Mutating a nanobody against ClpS

The target is the ATP-dependent Clp protease adapter protein ClpS from Phycisphaerales.

Target sequence, possibly a single domain: MVTAAPRSKTDTRNRTKQPRLWHVILLDDDHHTYEYVIEMMMLVFAHSIERGFEIAETVDSEGRAICLTTHLELAELKREQMTSLGPDPRMEESAGPMTVLLEPADDGDDA

Starting nanobody, numbered sequentially along the chain: QVQLQESGGGLVQAGGSLRLSCAASGNISVLQKMGWYRQAPGKEREFVAAILESGFTVYADSVKGRFTISRDNAKNTVYLQMNSLKPEDTAVYYCASIGRRYWGQGTQVTVSS

This is the structural model for those sequences.
Amino acid sequence: MVTAAPRSKTDTRNRTKQPRLWHVILLDDDHHTYEYVIEMMMLVFAHSIERGFEIAETVDSEGRAICLTTHLELAELKREQMTSLGPDPRMEESAGPMTVLLEPADDGDDA
Amino acid sequence: QVQLQESGGGLVQAGGSLRLSCAASGNISVLQKMGWYRQAPGKEREFVAAILESGFTVYADSVKGRFTISRDNAKNTVYLQMNSLKPEDTAVYYCASIGRRYWGQGTQVTVSS
């Protein structure tokens, strides 16, 4: 009399999960000064001078530093703000902005 | 090859002053960007102050207004003037090149309460 509805396949794993949080990562290069990085951290992230120096030193010593971990939309805005600062006027060889990466802070939904 | 040697540490009462010196020898280009760091027993090493090539200075919030970093290129020496010392300033103080590639051996500062 009653046919049981098959279990829906709508609960399959056909959606691609986005990471909830993303790292905004600044990469080292030889064409930007510590002062440039400190100023960027203050202007874009409202970091203190000390925090900006810590980030600059991490970039120099480790090749990269996380500037902020946040949701994708804000992370994208921060990358745009960082790259909008362009070349370092203190360095003749500086031709453009530093490189900024967005990387997942988690693996997405792998459960 | 770069050698850094700190001096000027010692025992001082709270409220007192000390001046640390960091003499550089070898490739003195490291004097263009130099910093002071400190490590208290059982704690991680922490940043104190830096002087950059442009002369721009940076201070940890805990020492701002009390400590002054300076450089004398004629003497190949970086200084840390420490005023209004507190017991929590007790540590071994190290000078280092910015980027932390070259370090001195450290000088002990002890501030009695």
């Amino acid at each position: 009399m009653v046919t049981a509805a098959p279990r829906s396949k709508t609960d399959t794993r056909n959606r691609t999960k986005q990471p909830r949080l993303w790292h905004v990562i600044l990469l080292d290069d030889d064409h930007h000064t510590y002062e440039y990085v400190i100023e960027m951290m203050m202007l874009v992230f409202a970091h203190s001078i000390e925090r900006g120096f810590e980030i600059a030193e991490t970039v120099d010593s480790e090749g990269r530093a996380i500037c902020l971990t946040t949701h994708l939309e804000l992370a994208e805005l921060k990358r745009e703000q960082m790259t909008s600062l362009g070349p370092d006027p203190r360095m003749e060889e500086s031709a453009g902005p530093m490189t900024v990466l967005l990387e997942p802070a988690d693996d997405g939904d792998d459960a | 090859q770069v050698q850094l040697q700190e001096s000027g540490g010692g025992l001082v009462q709270a409220g007192g002053s000390l001046r640390l010196s960091c003499a550089a020898s070898g490739n003195i280009s490291v004097l263009q960007k130099m910093g002071w760091y400190r490590q208290a027993p059982g704690k991680e090493r922490e940043f104190v102050a830096a002087i950059l090539e442009s002369g721009f200075t940076v201070y940890a919030d805990s020492v701002k207004g009390r400590f002054t970093i300076s450089r004398d290129n004629a003497k190949n020496t970086v200084y840390l003037q420490m005023n209004s010392l507190k017991p929590e300033d007790t540590a071994v103080y190290y000078c280092a090149s910015i980027g932390r590639r070259y370090w001195g051996q450290g000088t002990q500062v002890t501030v009695s309460s």

All structures and binding changes here are computed from modelled interfaces, not measured.

Q: What do Leu52Ile and Ser54Glu do in the nanobody's CDR2 loop?

A: The predicted effect is negative, so the starting design remains the parent sequence, on which the next candidate is built. Ile52 keeps leucine's contacts with target Tyr34 and Glu35, but Glu54 loses serine's hydrogen bond to Glu35. The two negative charges probably repel each other.

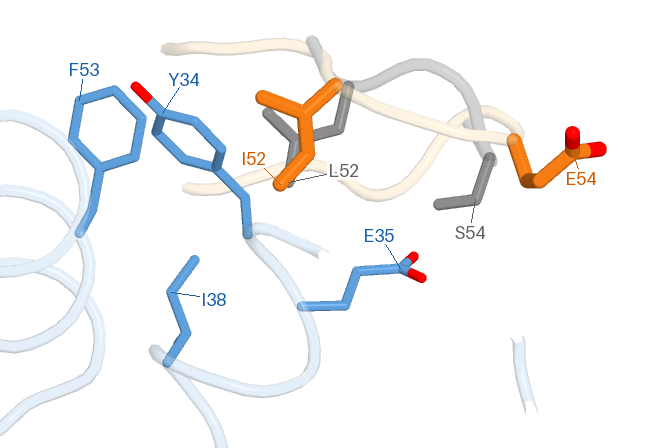
Leu52Ile and Ser54Glu by target Tyr34 and Glu35, with old side chains gray, new ones orange and target residues blue. Each close-up shows one of several predicted models, with close polar atoms joined by dashes; the text counts only contacts that most of the models share.

Q: How does Gly99Asn in CDR3 fare?

A: It is inferior by the score. Glycine grazes target Tyr34, Glu57, Asp60 and Ser61. Asparagine drops the Glu57 contact and forms nothing firm, though such faint contacts hardly explain the result.

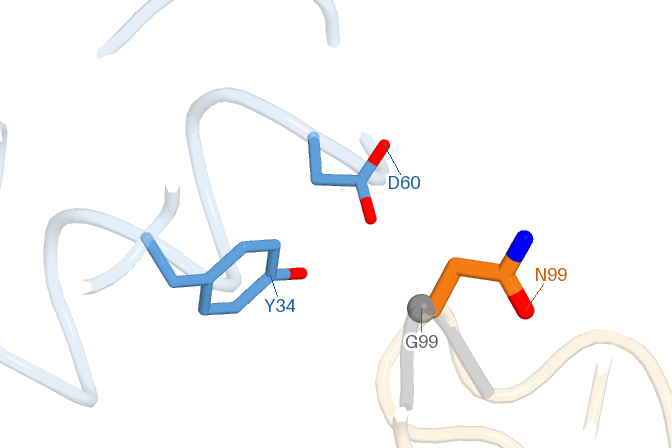
Gly99Asn with target Tyr34 and Asp60.

Q: What about Leu52Ile alone?

A: It is expected to reduce affinity sharply. Leucine rests against target Tyr34 and Glu35, whereas this candidate cannot be placed reliably on ClpS. Branching nearer the backbone may fit poorly here, but it is unclear why the same mutation cost less alongside Ser54Glu.

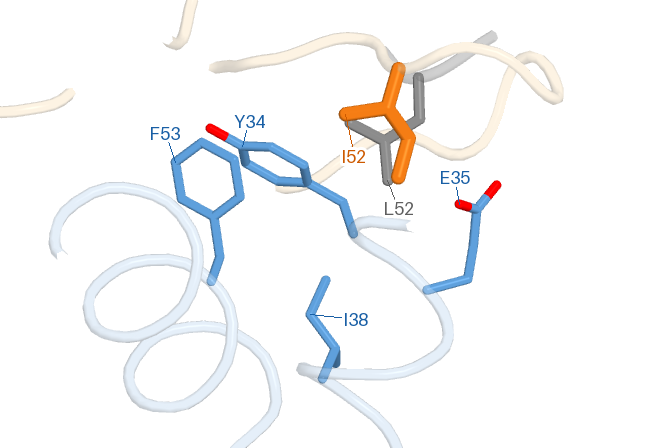
Leu52Ile with target Tyr34, Glu35, Ile38 and Phe53.

Q: What happens with Ala50Met in CDR2?

A: It is predicted to be very harmful. Alanine's methyl group sits against target Phe53, and with methionine no dependable binding arrangement emerges. The long side chain may not fit beside the ring.

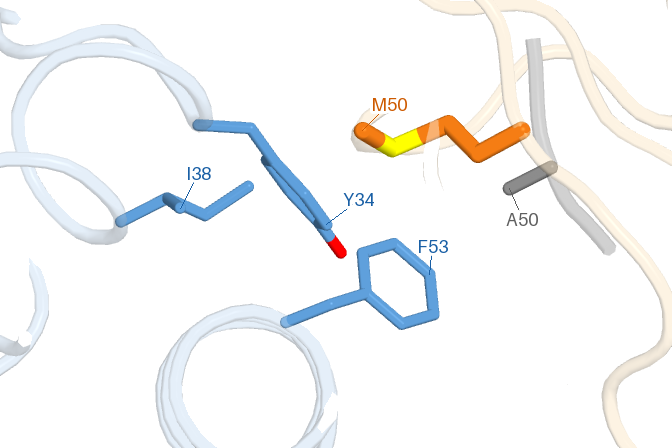
Ala50Met with target Tyr34, Ile38 and Phe53.

Q: How do Ser54Thr, Phe56Ile and Tyr59Arg work together in CDR2?

A: This candidate is far inferior by the score. Thr54 retains the hydrogen bond to target Glu35 and adds packing against it. However, Ile56 gives up phenylalanine's contact with Glu35, and Arg59 loses tyrosine's light touch on target Glu50. Those losses are plausible causes, though none is tested alone.

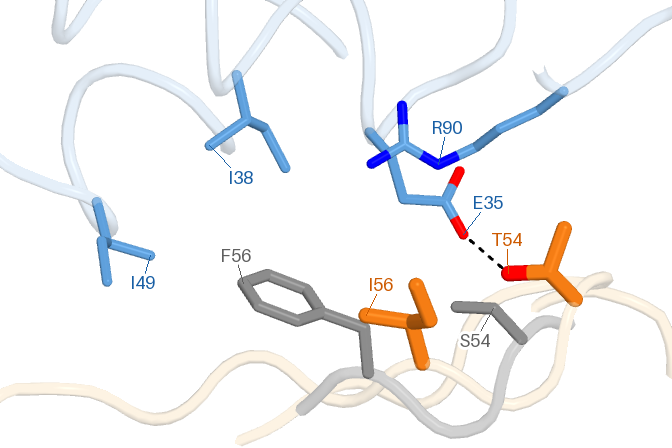
Ser54Thr and Phe56Ile with target Glu35, Ile38, Ile49 and Arg90.

Q: What of Leu52Gln and Phe56Leu in CDR2, with Gly99Ala in CDR3?

A: The predicted effect is strongly negative, and the complex is too uncertain to read. In the parent sequence, Leu52 meets target Tyr34 and Glu35, Phe56 meets Glu35, and Gly99 only skims the surface. Polar glutamine may be a poor partner for the Tyr34 ring, but any of the mutations could contribute.

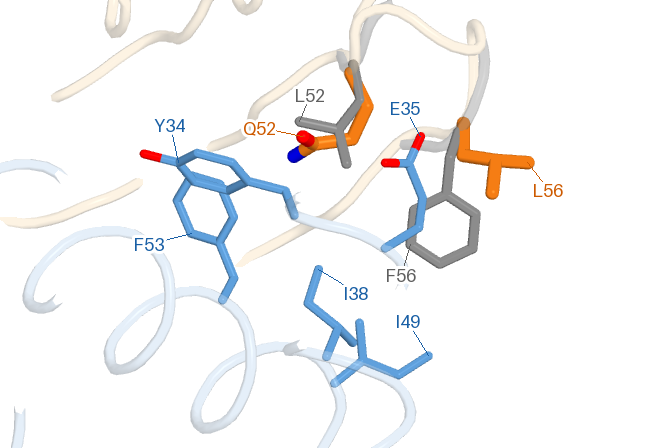
Leu52Gln and Phe56Leu overlaid on the parent's pose, with target Tyr34, Glu35 and Ile38.

Q: How does Ala50Ser compare with the parent sequence?

A: It is expected to reduce affinity greatly, and it leaves the nanobody's placement unresolved. Serine is scarcely larger than alanine, so bulk is an unlikely cause. Together with the methionine result, this suggests that target Phe53 favors a neighbor that is both nonpolar and suitably shaped.

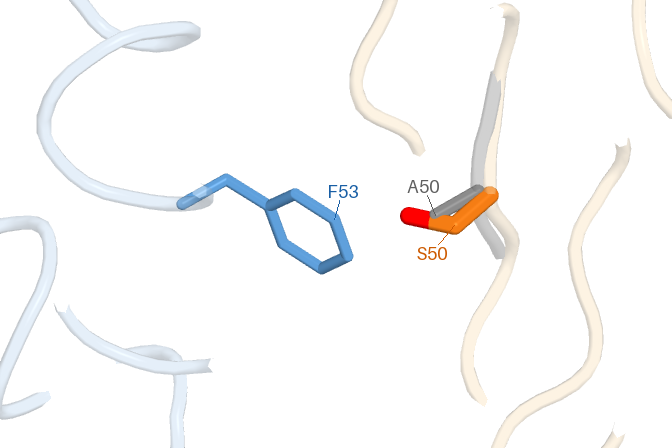
Ala50Ser overlaid on the parent's pose, with target Phe53.

Q: What does Arg100His do in CDR3?

A: It is predicted to be harmless but brings no clear gain, so arginine stays. Arg100 lies against target Glu57, forms a salt bridge with it and hydrogen bonds to target Ser61. Histidine offers just a hydrogen bond to Glu57, which suggests that the salt bridge is dispensable.

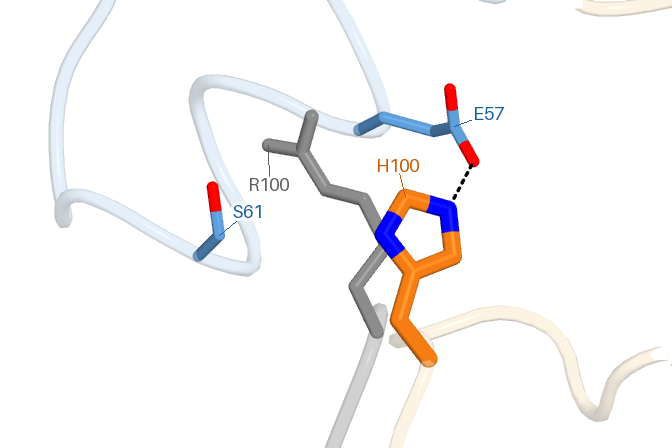
Arg100His with target Glu57 and Ser61.

Q: And if Arg100His is joined by Val58Met and Tyr59Arg in CDR2?

A: The combination is predicted to be very harmful, and no credible complex results. In the parent sequence, Val58 nestles against target Ile49 and Phe53, while Tyr59 brushes target Glu50. Since Arg100His alone is neutral, suspicion falls on the CDR2 pair. Methionine may crowd the space that valine fills.

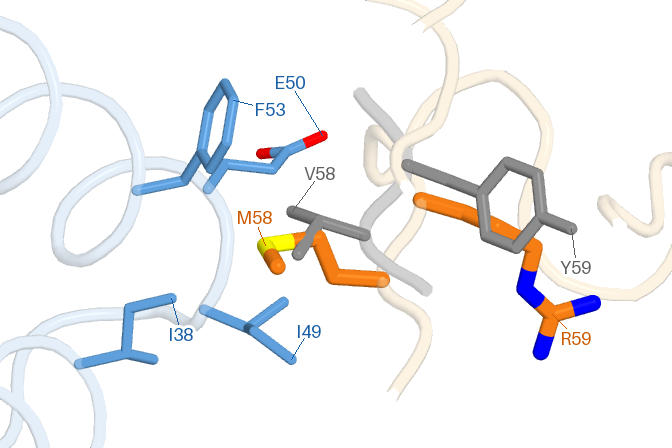
Val58Met and Tyr59Arg with target Ile49, Glu50 and Phe53.

Q: What comes of Ala50Ile and Phe56Met in CDR2, with Arg100Lys in CDR3?

A: They are expected to enhance affinity, and all three enter the parent sequence. Where Phe56 met only target Glu35, flexible Met56 also reaches Ile38, Glu39 and Ile49. Ile50 keeps the contact with target Phe53, and the unchanged Val58 now also meets target Glu50. Lys100 loses arginine's salt bridge and hydrogen bond, only grazing target Glu57.

Broader nonpolar packing plausibly outweighs that loss, although no single mutation can take the credit. Position 50 evidently accepts more bulk than alanine, so methionine's trouble there may be its shape.

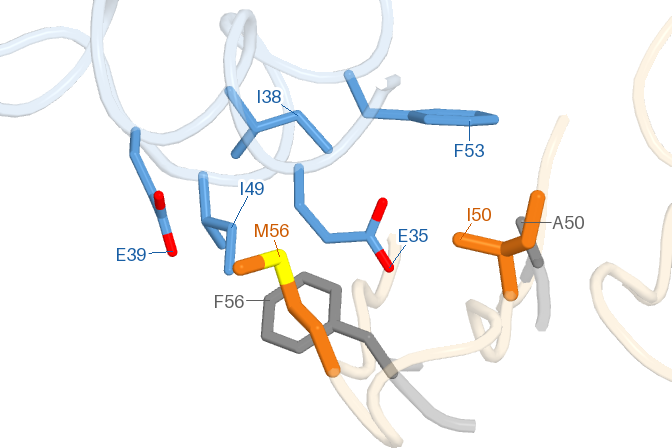
Phe56Met and Ala50Ile with target Glu35, Ile38, Glu39, Ile49 and Phe53.

Q: How does this parent sequence respond to Val58Ala in CDR2, plus Ile98Thr and Gly99Lys in CDR3?

A: The candidate is far inferior by the score, with no trustworthy docking. Val58 had covered target Ile49, Glu50 and Phe53, and Ile98 had leaned on target Tyr34 and Phe53. Alanine and threonine both offer less nonpolar surface to that patch. Lysine also adds bulk where Gly99 lay close to target Tyr34 and Asp60, so several causes are possible.

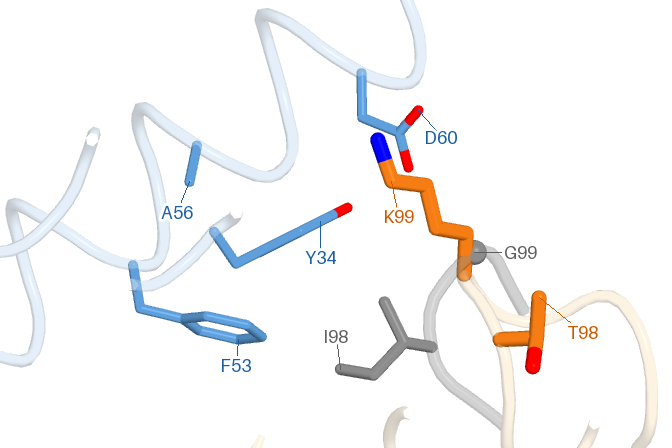
Gly99Lys and Ile98Thr overlaid on the parent's pose, with target Tyr34, Phe53 and Asp60.

Q: What about Leu52Ile, Thr57Tyr and Val58Arg, all in CDR2?

A: The predicted effect is strongly negative, and the new contacts cannot be assigned. Leu52Ile was already costly alone. Arginine also brings a long, charged side chain to valine's place by target Ile49 and Phe53, a likely mismatch. Thr57 only brushes Ile49, and tyrosine's role is unknown.

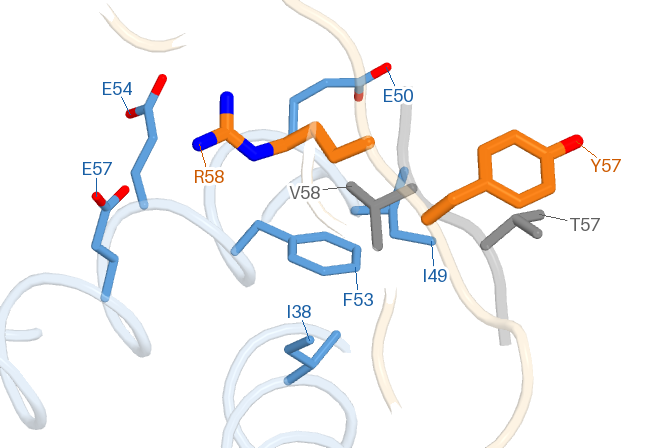
Val58Arg and Thr57Tyr with target Ile49, Glu50 and Phe53.

Q: What does Ile98Val do in CDR3?

A: It is predicted to be helpful and joins the parent sequence. Isoleucine contacts target Tyr34 and Phe53, while valine, one carbon smaller, keeps only Tyr34 in this model. The contacts do not explain the gain, though valine may sit more comfortably by the rings.

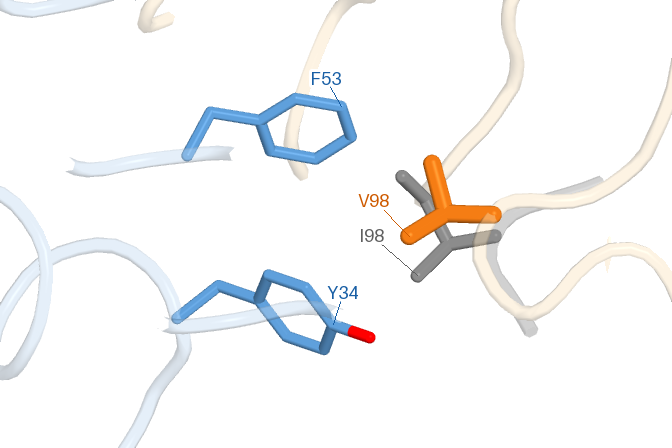
Ile98Val with target Tyr34 and Phe53.

Q: How do Ile50Leu and Val58Ile fare in CDR2?

A: They are expected to reduce affinity substantially, leaving no convincing bound orientation. Ile50 and Val58 both press on target Phe53, with Val58 also against Ile49 and Glu50. The replacements are still hydrophobic, so altered branching or extra bulk probably upsets a close fit.

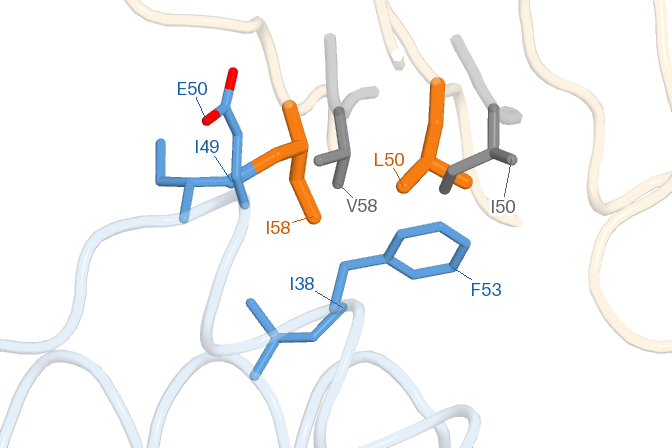
Val58Ile and Ile50Leu with target Ile38, Ile49, Glu50 and Phe53.

Q: What follows from Thr57Ile in CDR2 and Lys100Arg in CDR3?

A: This candidate is superior by the score and becomes the parent sequence. The restored arginine regains its packing and salt bridge with target Glu57, while Ile57, like threonine, only skims target Ile49. Elsewhere, nanobody Lys33, Tyr37 and Phe47 gain packing against target Tyr34, Glu57 and Glu54, respectively, and Val58 lets go of target Glu50. The contacts point toward arginine, but the two mutations are not separated.

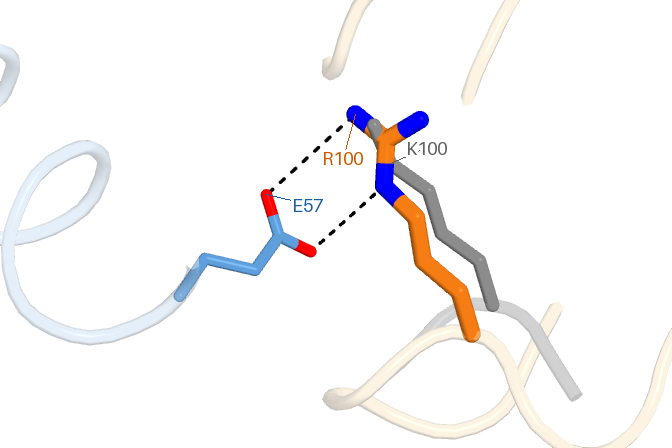
Lys100Arg with target Glu57.

Q: What is the effect of Val98Met in CDR3?

A: It is predicted to be very harmful, so valine stays. In the current parent sequence, Val98 contacts both target Tyr34 and Phe53. Methionine leaves both rings and merely grazes target Asp60. Framework residues Phe47 and Asp61 also lose packing against target Glu54 and Glu50, respectively, suggesting that the longer side chain disturbs the wider interface.

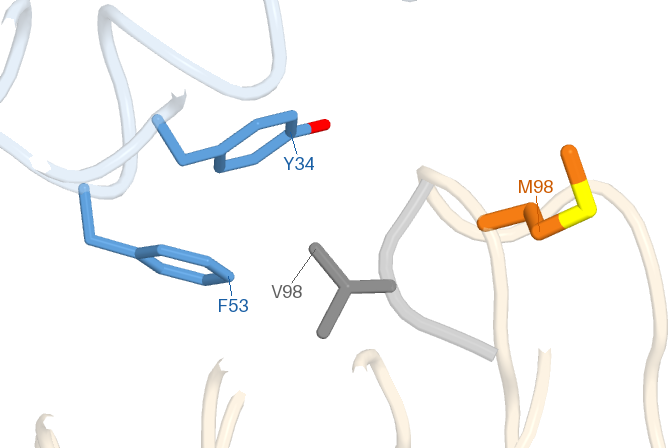
Val98Met with target Tyr34 and Phe53.

The best design overall carries Ala50Ile, Phe56Met, Thr57Ile and Ile98Val. It is far superior to the start by the score, and its interface is predicted with confidence.

Final sequence: QVQLQESGGGLVQAGGSLRLSCAASGNISVLQKMGWYRQAPGKEREFVAIILESGMIVYADSVKGRFTISRDNAKNTVYLQMNSLKPEDTAVYYCASVGRRYWGQGTQVTVSS

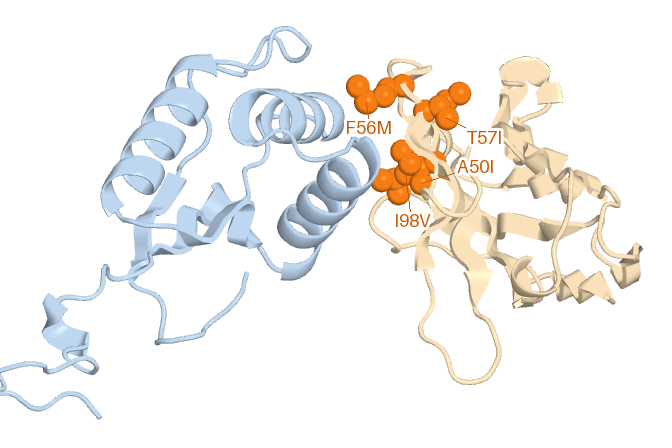
The final complex, with ClpS pale blue, the nanobody pale orange and side chains that differ from the start as orange spheres.

Against ClpS, the predictions favor closely fitted nonpolar side chains over the helical patch formed by target Tyr34, Ile49 and Phe53. The nanobody supplies these through Ile50, Leu52, Val58 and Val98, supported by Phe47 on Phe53 and Lys33 on Tyr34. Flexible Met56 extends the packing to target Glu35, Ile38 and Glu39.

Around that patch, the predictions favor polar partners for the target's glutamates. Nanobody Ser54 hydrogen bonds to Glu35, and Asp61 makes a backbone hydrogen bond with Glu50 despite their like charges. Nanobody Tyr37 and Arg100 engage Glu57, although histidine at 100 does about as well in the starting design.

The mutations to avoid, by these predictions, are methionine at 50 or 98, serine at 50, isoleucine at 52 and asparagine at 99. With less certainty, since they appear only in combinations, the same goes for an acidic residue at 54 and for replacing Val58. Near the target's aromatic rings, shape appears to matter as much as hydrophobicity.